The protein component of ribonuclease P from Blochmannia poses a mixed chemical problem. At the site considered here, lysines and arginines crowd around hydrophobic side chains and an exposed stretch of backbone, so a binder meets charge, grease and hydrogen-bonding groups within a small space.

The target sequence: MNRKFLPKRARLLNLNEFIFVFQKPERVKTTGITLFSRSNRLGYPRIGLAISKKYVKYAHERNRIKRHIRETFRTCQHNLLAKDFVLTIRSKEIIYYKNKTLIQELEKLWYHHLC

The starting binder, a nanobody: EVQLVESGGGLVQPGGSLRLSCAASGFTISSYSMSWVRQAPGKGLEWIGRISSSGGTDYNPSLESLVTISRDNSKNTLYLQMNSLRAEDTATYYCARFVAEDDYGILTIDIYWGQGTTVTVSS

A model of the two together, with the target as the first chain:
Amino acid sequence: MNRKFLPKRARLLNLNEFIFVFQKPERVKTTGITLFSRSNRLGYPRIGLAISKKYVKYAHERNRIKRHIRETFRTCQHNLLAKDFVLTIRSKEIIYYKNKTLIQELEKLWYHHLC
Amino acid sequence: EVQLVESGGGLVQPGGSLRLSCAASGFTISSYSMSWVRQAPGKGLEWIGRISSSGGTDYNPSLESLVTISRDNSKNTLYLQMNSLRAEDTATYYCARFVAEDDYGILTIDIYWGQGTTVTVSS
Repeated sequence: MNRKFLPKRARLLNLNEFIFVFQKPERVKTTGITLFSRSNRLGYPRIGLAISKKYVKYAHERNRIKRHIRETFRTCQHNLLAKDFVLTIRSKEIIYYKNKTLIQELEKLWYHHLC
Repeated sequence: EVQLVESGGGLVQPGGSLRLSCAASGFTISSYSMSWVRQAPGKGLEWIGRISSSGGTDYNPSLESLVTISRDNSKNTLYLQMNSLRAEDTATYYCARFVAEDDYGILTIDIYWGQGTTVTVSS
């Protein structure tokens, strides 16, 4: 498997799977990020993103954020609860985080959901 | 610039009906799947339903008998008809457009929300 890609089983694949999470979510927040989650029946975690161009206008900024989200999730996925996750960006502030700070904030969100 | 403006909220008695509107600008609503969602005070988002670009509708099963989604393409406006309203239907109601990107190996959605319109169901 290419380290840049999550396997298909680890990803939300369509809008209905996002809607599933949003219907009865549990929420964990940091500044500018809300992580929605809902238990699934699959036995492993999955992830999708909600990143609005309203908050993160430029593609390179979105892609930097997506890359860190993917890699922090990939690193801990085998220890996460079997939930469907939707990570949302709700603030422009996140684009000014240095990579180290962004990684630390993401790791806090994942650690909340370890087995 | 994409904008969605909900209106038509207000106070309504139990058993009553209400039609909410969502005026869209900056895009053509018939080109997208459009949704209604709501949020009761202190609660999570609850999806109500959607209308596809082709006009097909799909509803939350728990609300299906109470709601109807329609649109008027000439006015670029989405509607939510709600009937037999109950106290638990008190919420802020939002219309939304979802756009999806499947790059970098993670499905990413971009959600455009309106400001919402508040419905209060009370005697």

All structures and binding changes described here are computed predictions, not observations. Residues are numbered sequentially along each chain, not by an antibody scheme. Each design is made from, and compared with, the parent sequence, meaning the best one so far.

## Design 1: Leu107Tyr

Leu107, in the binder's CDR3 loop, rests against target Leu12, Leu13, Asn14 and Phe18 and pairs its backbone with that of Leu49. Swapping in Leu107Tyr is predicted to leave an equally good binder, and the parent sequence stays. Tyrosine keeps the same partners, suggesting that its ring and hydroxyl add little.

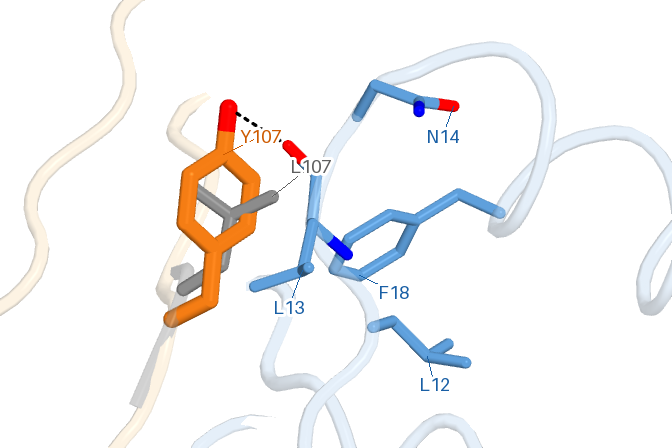
Leu107Tyr is shown with the old side chain gray, the new one orange, and target Leu12, Leu13, Asn14 and Phe18 blue. Dashes in these pictures mark polar contacts in a single prediction; a bond that most other predictions lack is treated as absent in the text.

## Design 2: Ile106Asp

Ile106 in CDR3 touches target Leu6, Gly48, Leu49 and Arg70. The computed effect of Ile106Asp on binding is unfavorable. The variant cannot be placed reliably on the target, so any explanation is tentative, but a charge may be costly among these largely nonpolar neighbors.

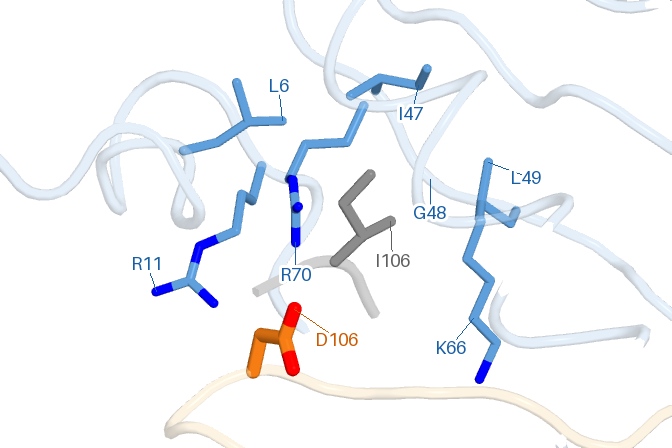
Ile106Asp is overlaid on the parent's pose, near target Leu6, Gly48, Leu49 and Arg70.

## Design 3: Ile106Trp

Ile106Trp puts a large aromatic group among those same neighbors. Of the parent sequence and this variant, neither is predicted to bind better. Tryptophan reaches target Leu6, Arg11, Ile47 and Arg70, and binder Asp103 gains a salt bridge to Arg70, but Leu107 loses its backbone bond to target Leu49. Gains and losses may cancel, and the replacement is not kept.

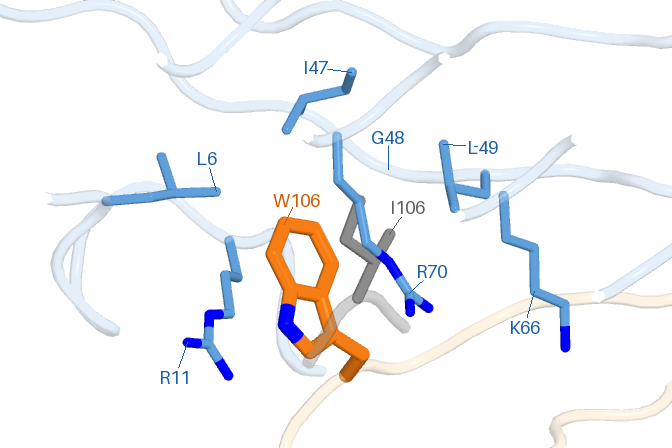
Ile106Trp appears among target residues including Leu6, Arg11, Ile47 and Arg70.

## Design 4: Leu107Val + Thr108Asn

Two adjacent CDR3 residues change: Leu107, which lies against target Leu12 through Asn14 and Phe18, and Thr108, which touches Leu49, Ile51 and Lys66. The predicted outcome for binding is an improvement, and this becomes the parent sequence.

Val107 retains only the Leu13 contact and the backbone bond. Asn108 keeps threonine's partners and adds a hydrogen bond to the backbone of target Ile51. Framework Val37 and Leu45 now meet target Ile19, although the salt bridges to Lys66 and binder Ile109's backbone bond to Ile51 disappear. The binder may be seated better overall, but neither replacement can take the credit alone.

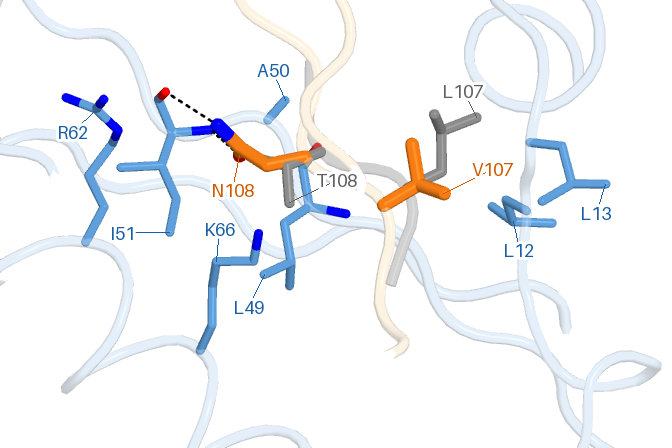
Leu107Val + Thr108Asn is shown with target Leu13, Leu49, Ile51 and Lys66.

## Design 5: Phe98Val

Phe98, at the base of CDR3, leans on target Leu15. Swapping in Phe98Val is expected to give a stronger binder, and it is carried forward. Valine still reaches Leu15, while binder Tyr104 gains contact with target Arg67. A compact hydrophobic group may let the loop settle more comfortably.

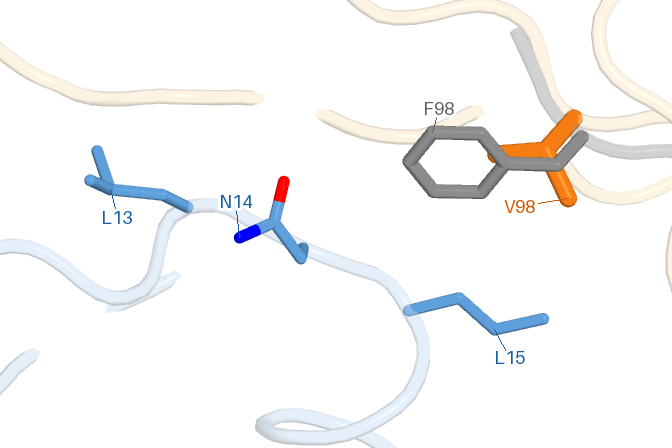
Phe98Val is drawn beside target Leu13, Asn14 and Leu15.

## Design 6: Ser33Glu

Ser33 in CDR1 has no lasting contact with the target. The modelled effect of Ser33Glu on binding is favorable, so it joins the parent sequence. Glutamate finds no steady partner either; elsewhere, binder Ile109 gains target Leu15 and Tyr104 leaves Arg67. These contacts do not explain the gain, though long-range attraction to the basic target might.

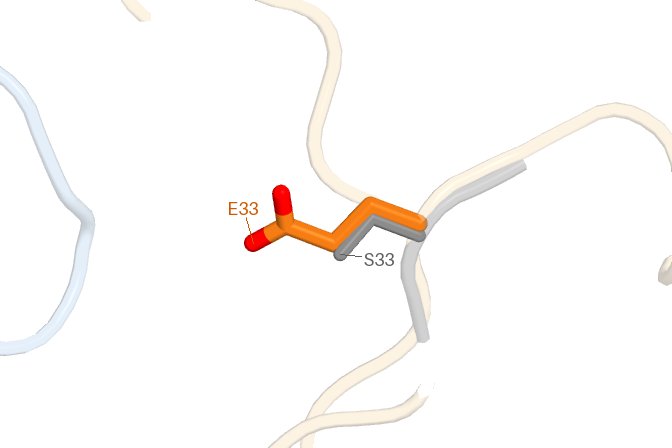
Ser33Glu is shown with no target residue near enough to draw.

## Design 7: Asp110Asn

Asp110 in CDR3 hydrogen-bonds to target Ser52 and the backbone of Lys53. Between the parent sequence and Asp110Asn, the prediction favors neither, so aspartate stays. Asparagine only grazes this target loop, but binder Asn108 gains a hydrogen bond to the backbone of Ala50, which may compensate.

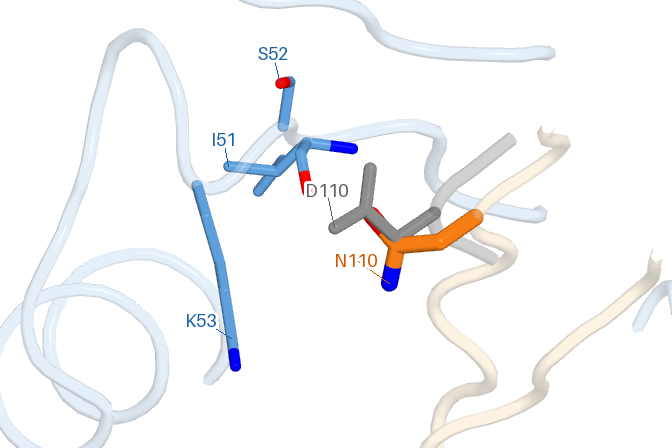
Asp110Asn appears alongside target Ile51, Ser52 and Lys53.

## Design 8: Ser35Thr + Tyr104Arg

These replacements alter CDR1 Ser35, which brushes target Leu15, and CDR3 Tyr104, which lies on Asn63 and bonds through its backbone to Arg70. The predicted result is a steep decline in binding.

Thr35 meets Leu15, but binder Trp47 and Ile109 lose it, and Arg104 sits close to the positively charged target Arg70. Repulsion is a plausible cause, though the two replacements are not tested separately.

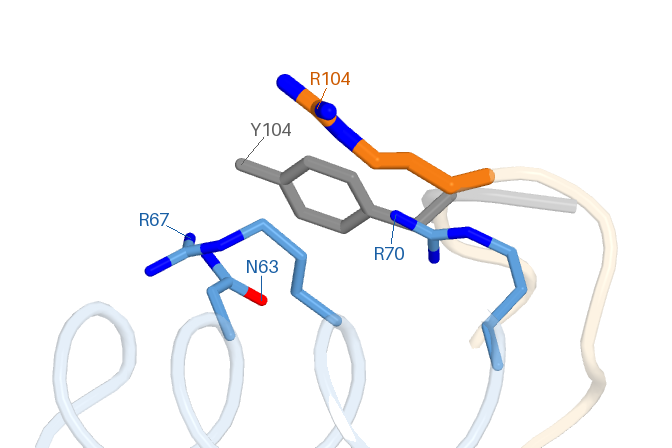
Tyr104Arg is shown with target Asn63, Arg67 and Arg70.

## Design 9: Val107Ser

Binder Val107 touches target Leu13 and pairs with the Leu49 backbone. Swapping in Val107Ser leaves predicted binding about the same, and valine stays. Serine preserves both interactions, and binder Glu101 and Asp103 regain salt bridges to target Lys66. This position apparently needs little hydrophobic bulk.

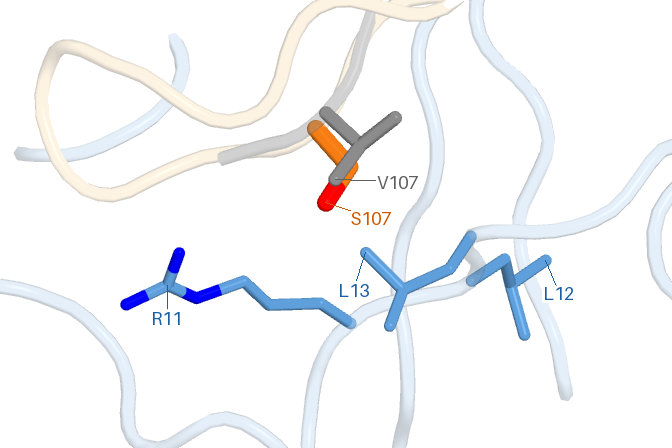
Val107Ser is drawn near target Arg11, Leu12 and Leu13.

## Design 10: Gly105Trp + Ile106Trp

In CDR3, Gly105 skims target Leu6, Arg11 and Arg70, while Ile106 now nestles against Ile47, Leu49, Lys66 and Arg70. The computed effect of placing tryptophan at both is strongly unfavorable.

The rings reach further, to target Phe5, Ile69 and Arg74 among others, but binder Tyr104 loses its hold on Asn63 and Arg70. Since Ile106Trp alone is neutral in an earlier parent, losing the flexible glycine or crowding two rings together may distort the loop.

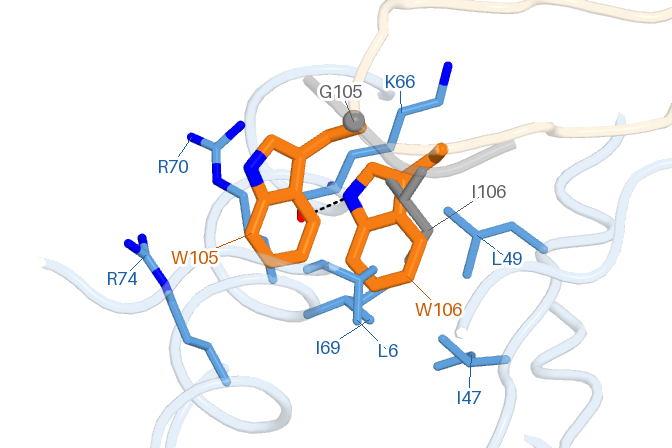
Gly105Trp + Ile106Trp appears with target Leu6, Ile47, Ile69, Arg70 and Arg74.

## Design 11: Val107Tyr

Val107Tyr enlarges the binder side chain resting on target Leu13. Of the two sequences, the parent is the better predicted binder. Tyrosine adds contacts with target Leu12 and Phe18 and a hydrogen bond to the Leu13 backbone, so the contacts do not explain the decline. Tyrosine matches leucine in design 1, and perhaps both are bulkier than suits this spot.

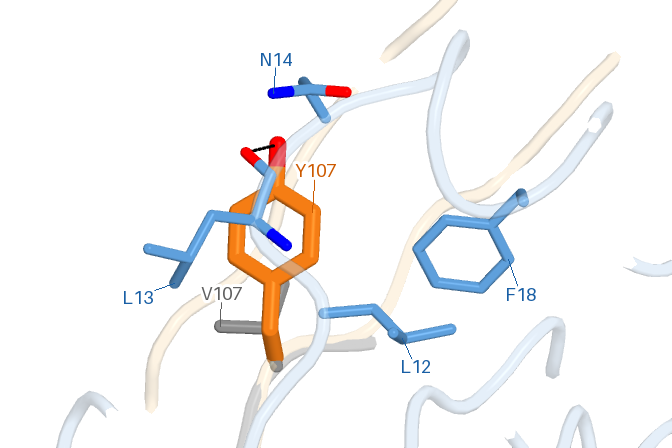
Val107Tyr is shown against target Leu12, Leu13, Asn14 and Phe18.

## Design 12: Val107Glu

The same valine beside target Leu13 now becomes an acid. The modelled outcome is a large drop in binding. Glu107 keeps the backbone bond and even forms a salt bridge with target Arg11. One inference is that this pairing cannot repay the cost of stripping water from a carboxylate next to leucines.

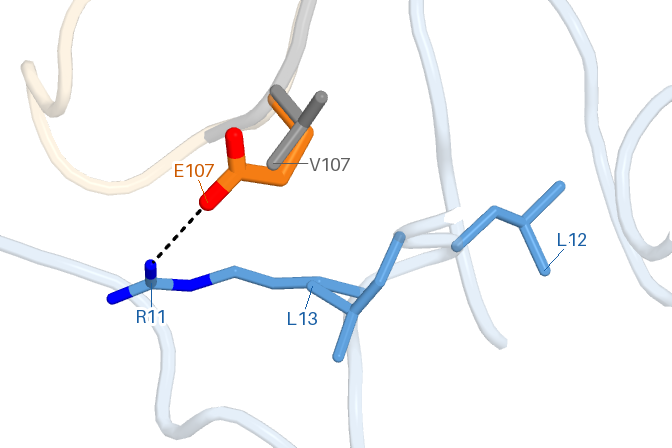
Val107Glu is drawn with target Arg11, Leu12 and Leu13.

## Design 13: Asp103Asn + Ile106Trp

CDR3 Asp103 makes only glancing contact with target Asn63 and Lys66, while Ile106 sits against Ile47, Leu49, Lys66 and Arg70. Swapping in both replacements is predicted to leave a weaker binder.

Asn103 settles on Asn63 and Trp106 spreads to Leu6, Arg11 and Ile69. As in design 3, binder position 107 loses its backbone bond to target Leu49. Without the charge of Asp103, that loss may go uncompensated, though the pair leaves this uncertain.

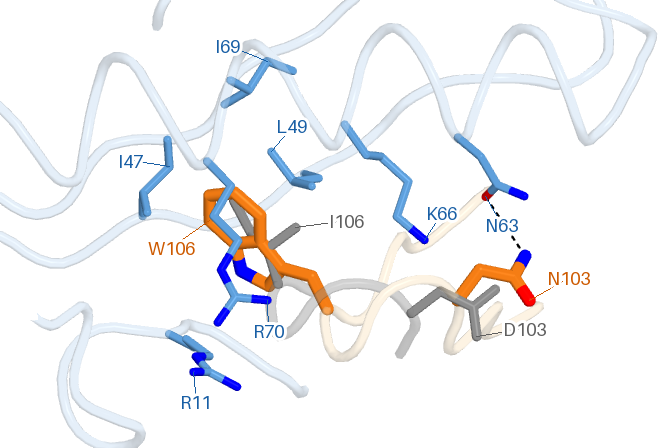
Asp103Asn + Ile106Trp appears near target Ile47, Leu49, Asn63, Lys66 and Arg70.

## Design 14: Val107Ile + Asn108Asp

Binder Val107 contacts target Leu13, and Asn108 touches Leu49, Ile51 and Lys66. The predicted effect of this pair on binding is unfavorable. Ile107 adds target Leu12 and Phe18, and Asp108 forms a salt bridge with Lys66. However, binder Glu101 loses its salt bridge to target Arg62, and Asp110 its hydrogen bond to Ser52. Local gains may come at the expense of the rest of the loop.

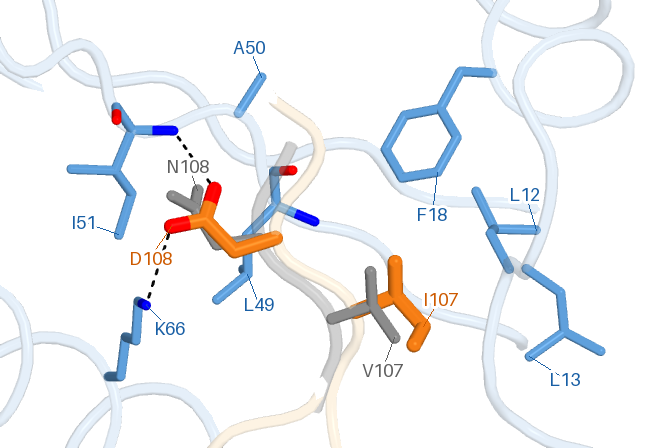
Val107Ile + Asn108Asp is shown with target Leu13, Phe18, Leu49, Ile51 and Lys66.

## Design 15: Ile106Asp

Ile106Asp is now made in the current parent sequence, where isoleucine touches target Ile47, Leu49, Lys66 and Arg70. Of the two, the parent is by far the better predicted binder. Aspartate forms salt bridges with target Arg11 and Arg70 but abandons Ile47 and Leu49, and binder Tyr104 and Val107 lose their backbone bonds. As design 2 also suggests, charge seems a poor substitute for hydrophobic packing here.

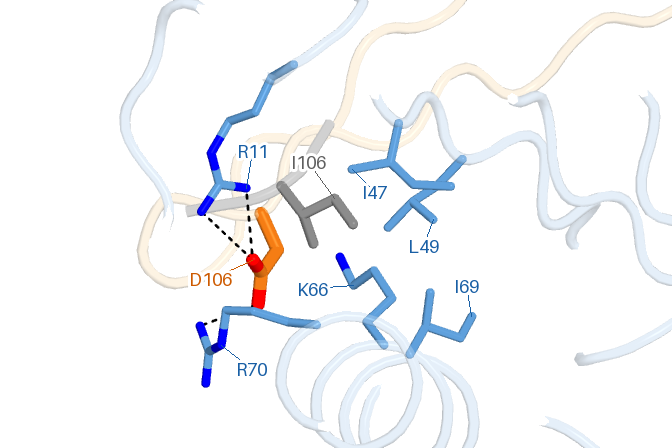
Ile106Asp is drawn among target Arg11, Ile47, Leu49, Lys66 and Arg70.

## Design 16: Val98Glu + Asn108Phe

Changes are made at binder Val98, which rests on target Leu15, and Asn108, which hydrogen-bonds to the Ile51 backbone. The computed outcome is a sharp decline in binding. No dependable bound structure emerges. A charge beside Leu15 and a ring unable to make asparagine's hydrogen bond could each contribute.

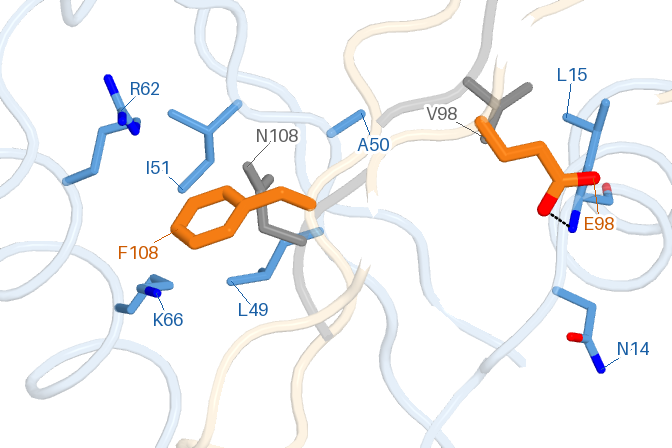
Val98Glu + Asn108Phe appears with target Leu15, Leu49, Ile51 and Lys66.

## Design 17: Tyr112His

Tyr112, at the end of CDR3, lies just within reach of target Lys53. Swapping in Tyr112His is expected to leave an equally good binder, and the parent sequence stays. Histidine has no persistent partner, binder Asp110 lets go of target Ser52, and Ile106 loses Arg70. The position seems peripheral, and those contacts may be dispensable.

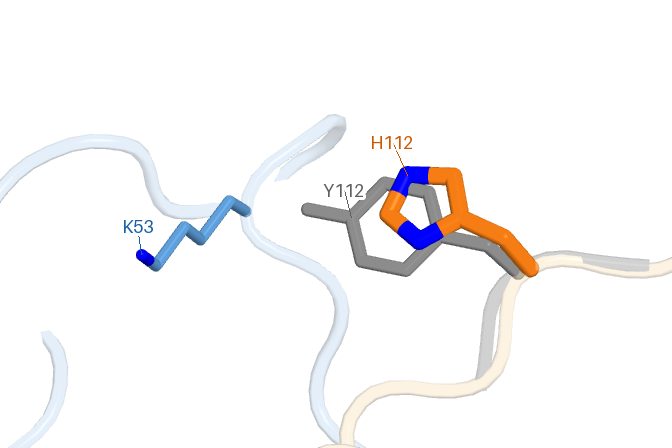
Tyr112His is shown beside target Lys53.

## What the target asks of a binder

The best of the series is design 6, carrying Ser33Glu + Phe98Val + Leu107Val + Thr108Asn. It is predicted to bind far better than the start, and its interface is modelled with confidence.

Its sequence: EVQLVESGGGLVQPGGSLRLSCAASGFTISSYEMSWVRQAPGKGLEWIGRISSSGGTDYNPSLESLVTISRDNSKNTLYLQMNSLRAEDTATYYCARVVAEDDYGIVNIDIYWGQGTTVTVSS

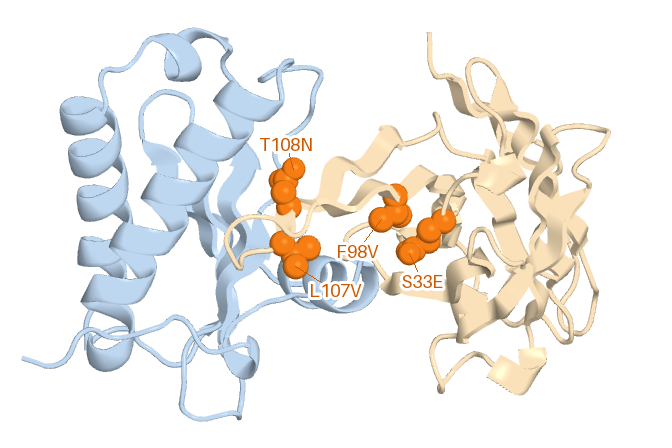
The whole complex shows the target in pale blue and the binder in pale orange, with side chains that differ from the start as orange spheres.

The predictions favor a CDR3 that runs along the target's strand, with binder positions 107 and 109 bonded to the backbone of Leu49. Position 106 needs a hydrophobic side chain, and isoleucine suffices. Position 107 suits a small, uncharged residue such as valine or serine, accompanied by asparagine at 108. Target Leu15 is covered by a compact Val98 together with Trp47, Ile109 and Ile111, while framework Val37, Leu45 and Trp47 enclose target Ile19.

Around this core, binder Tyr104 lies on target Asn63, Glu101 pairs with Arg62, and glutamate is favored at 33 without direct contact. Positions 110 and 112 tolerate the replacements tried.

The predictions argue against acids at 106 or 107, even when they form salt bridges, and against an aromatic ring in place of Val107. Paired replacements also cast doubt on arginine at 104, adjacent tryptophans at 105 and 106, and glutamate at 98 with phenylalanine at 108. On this basic target, the favored binder keeps its central packing uncharged and carries its negative charge around the edge.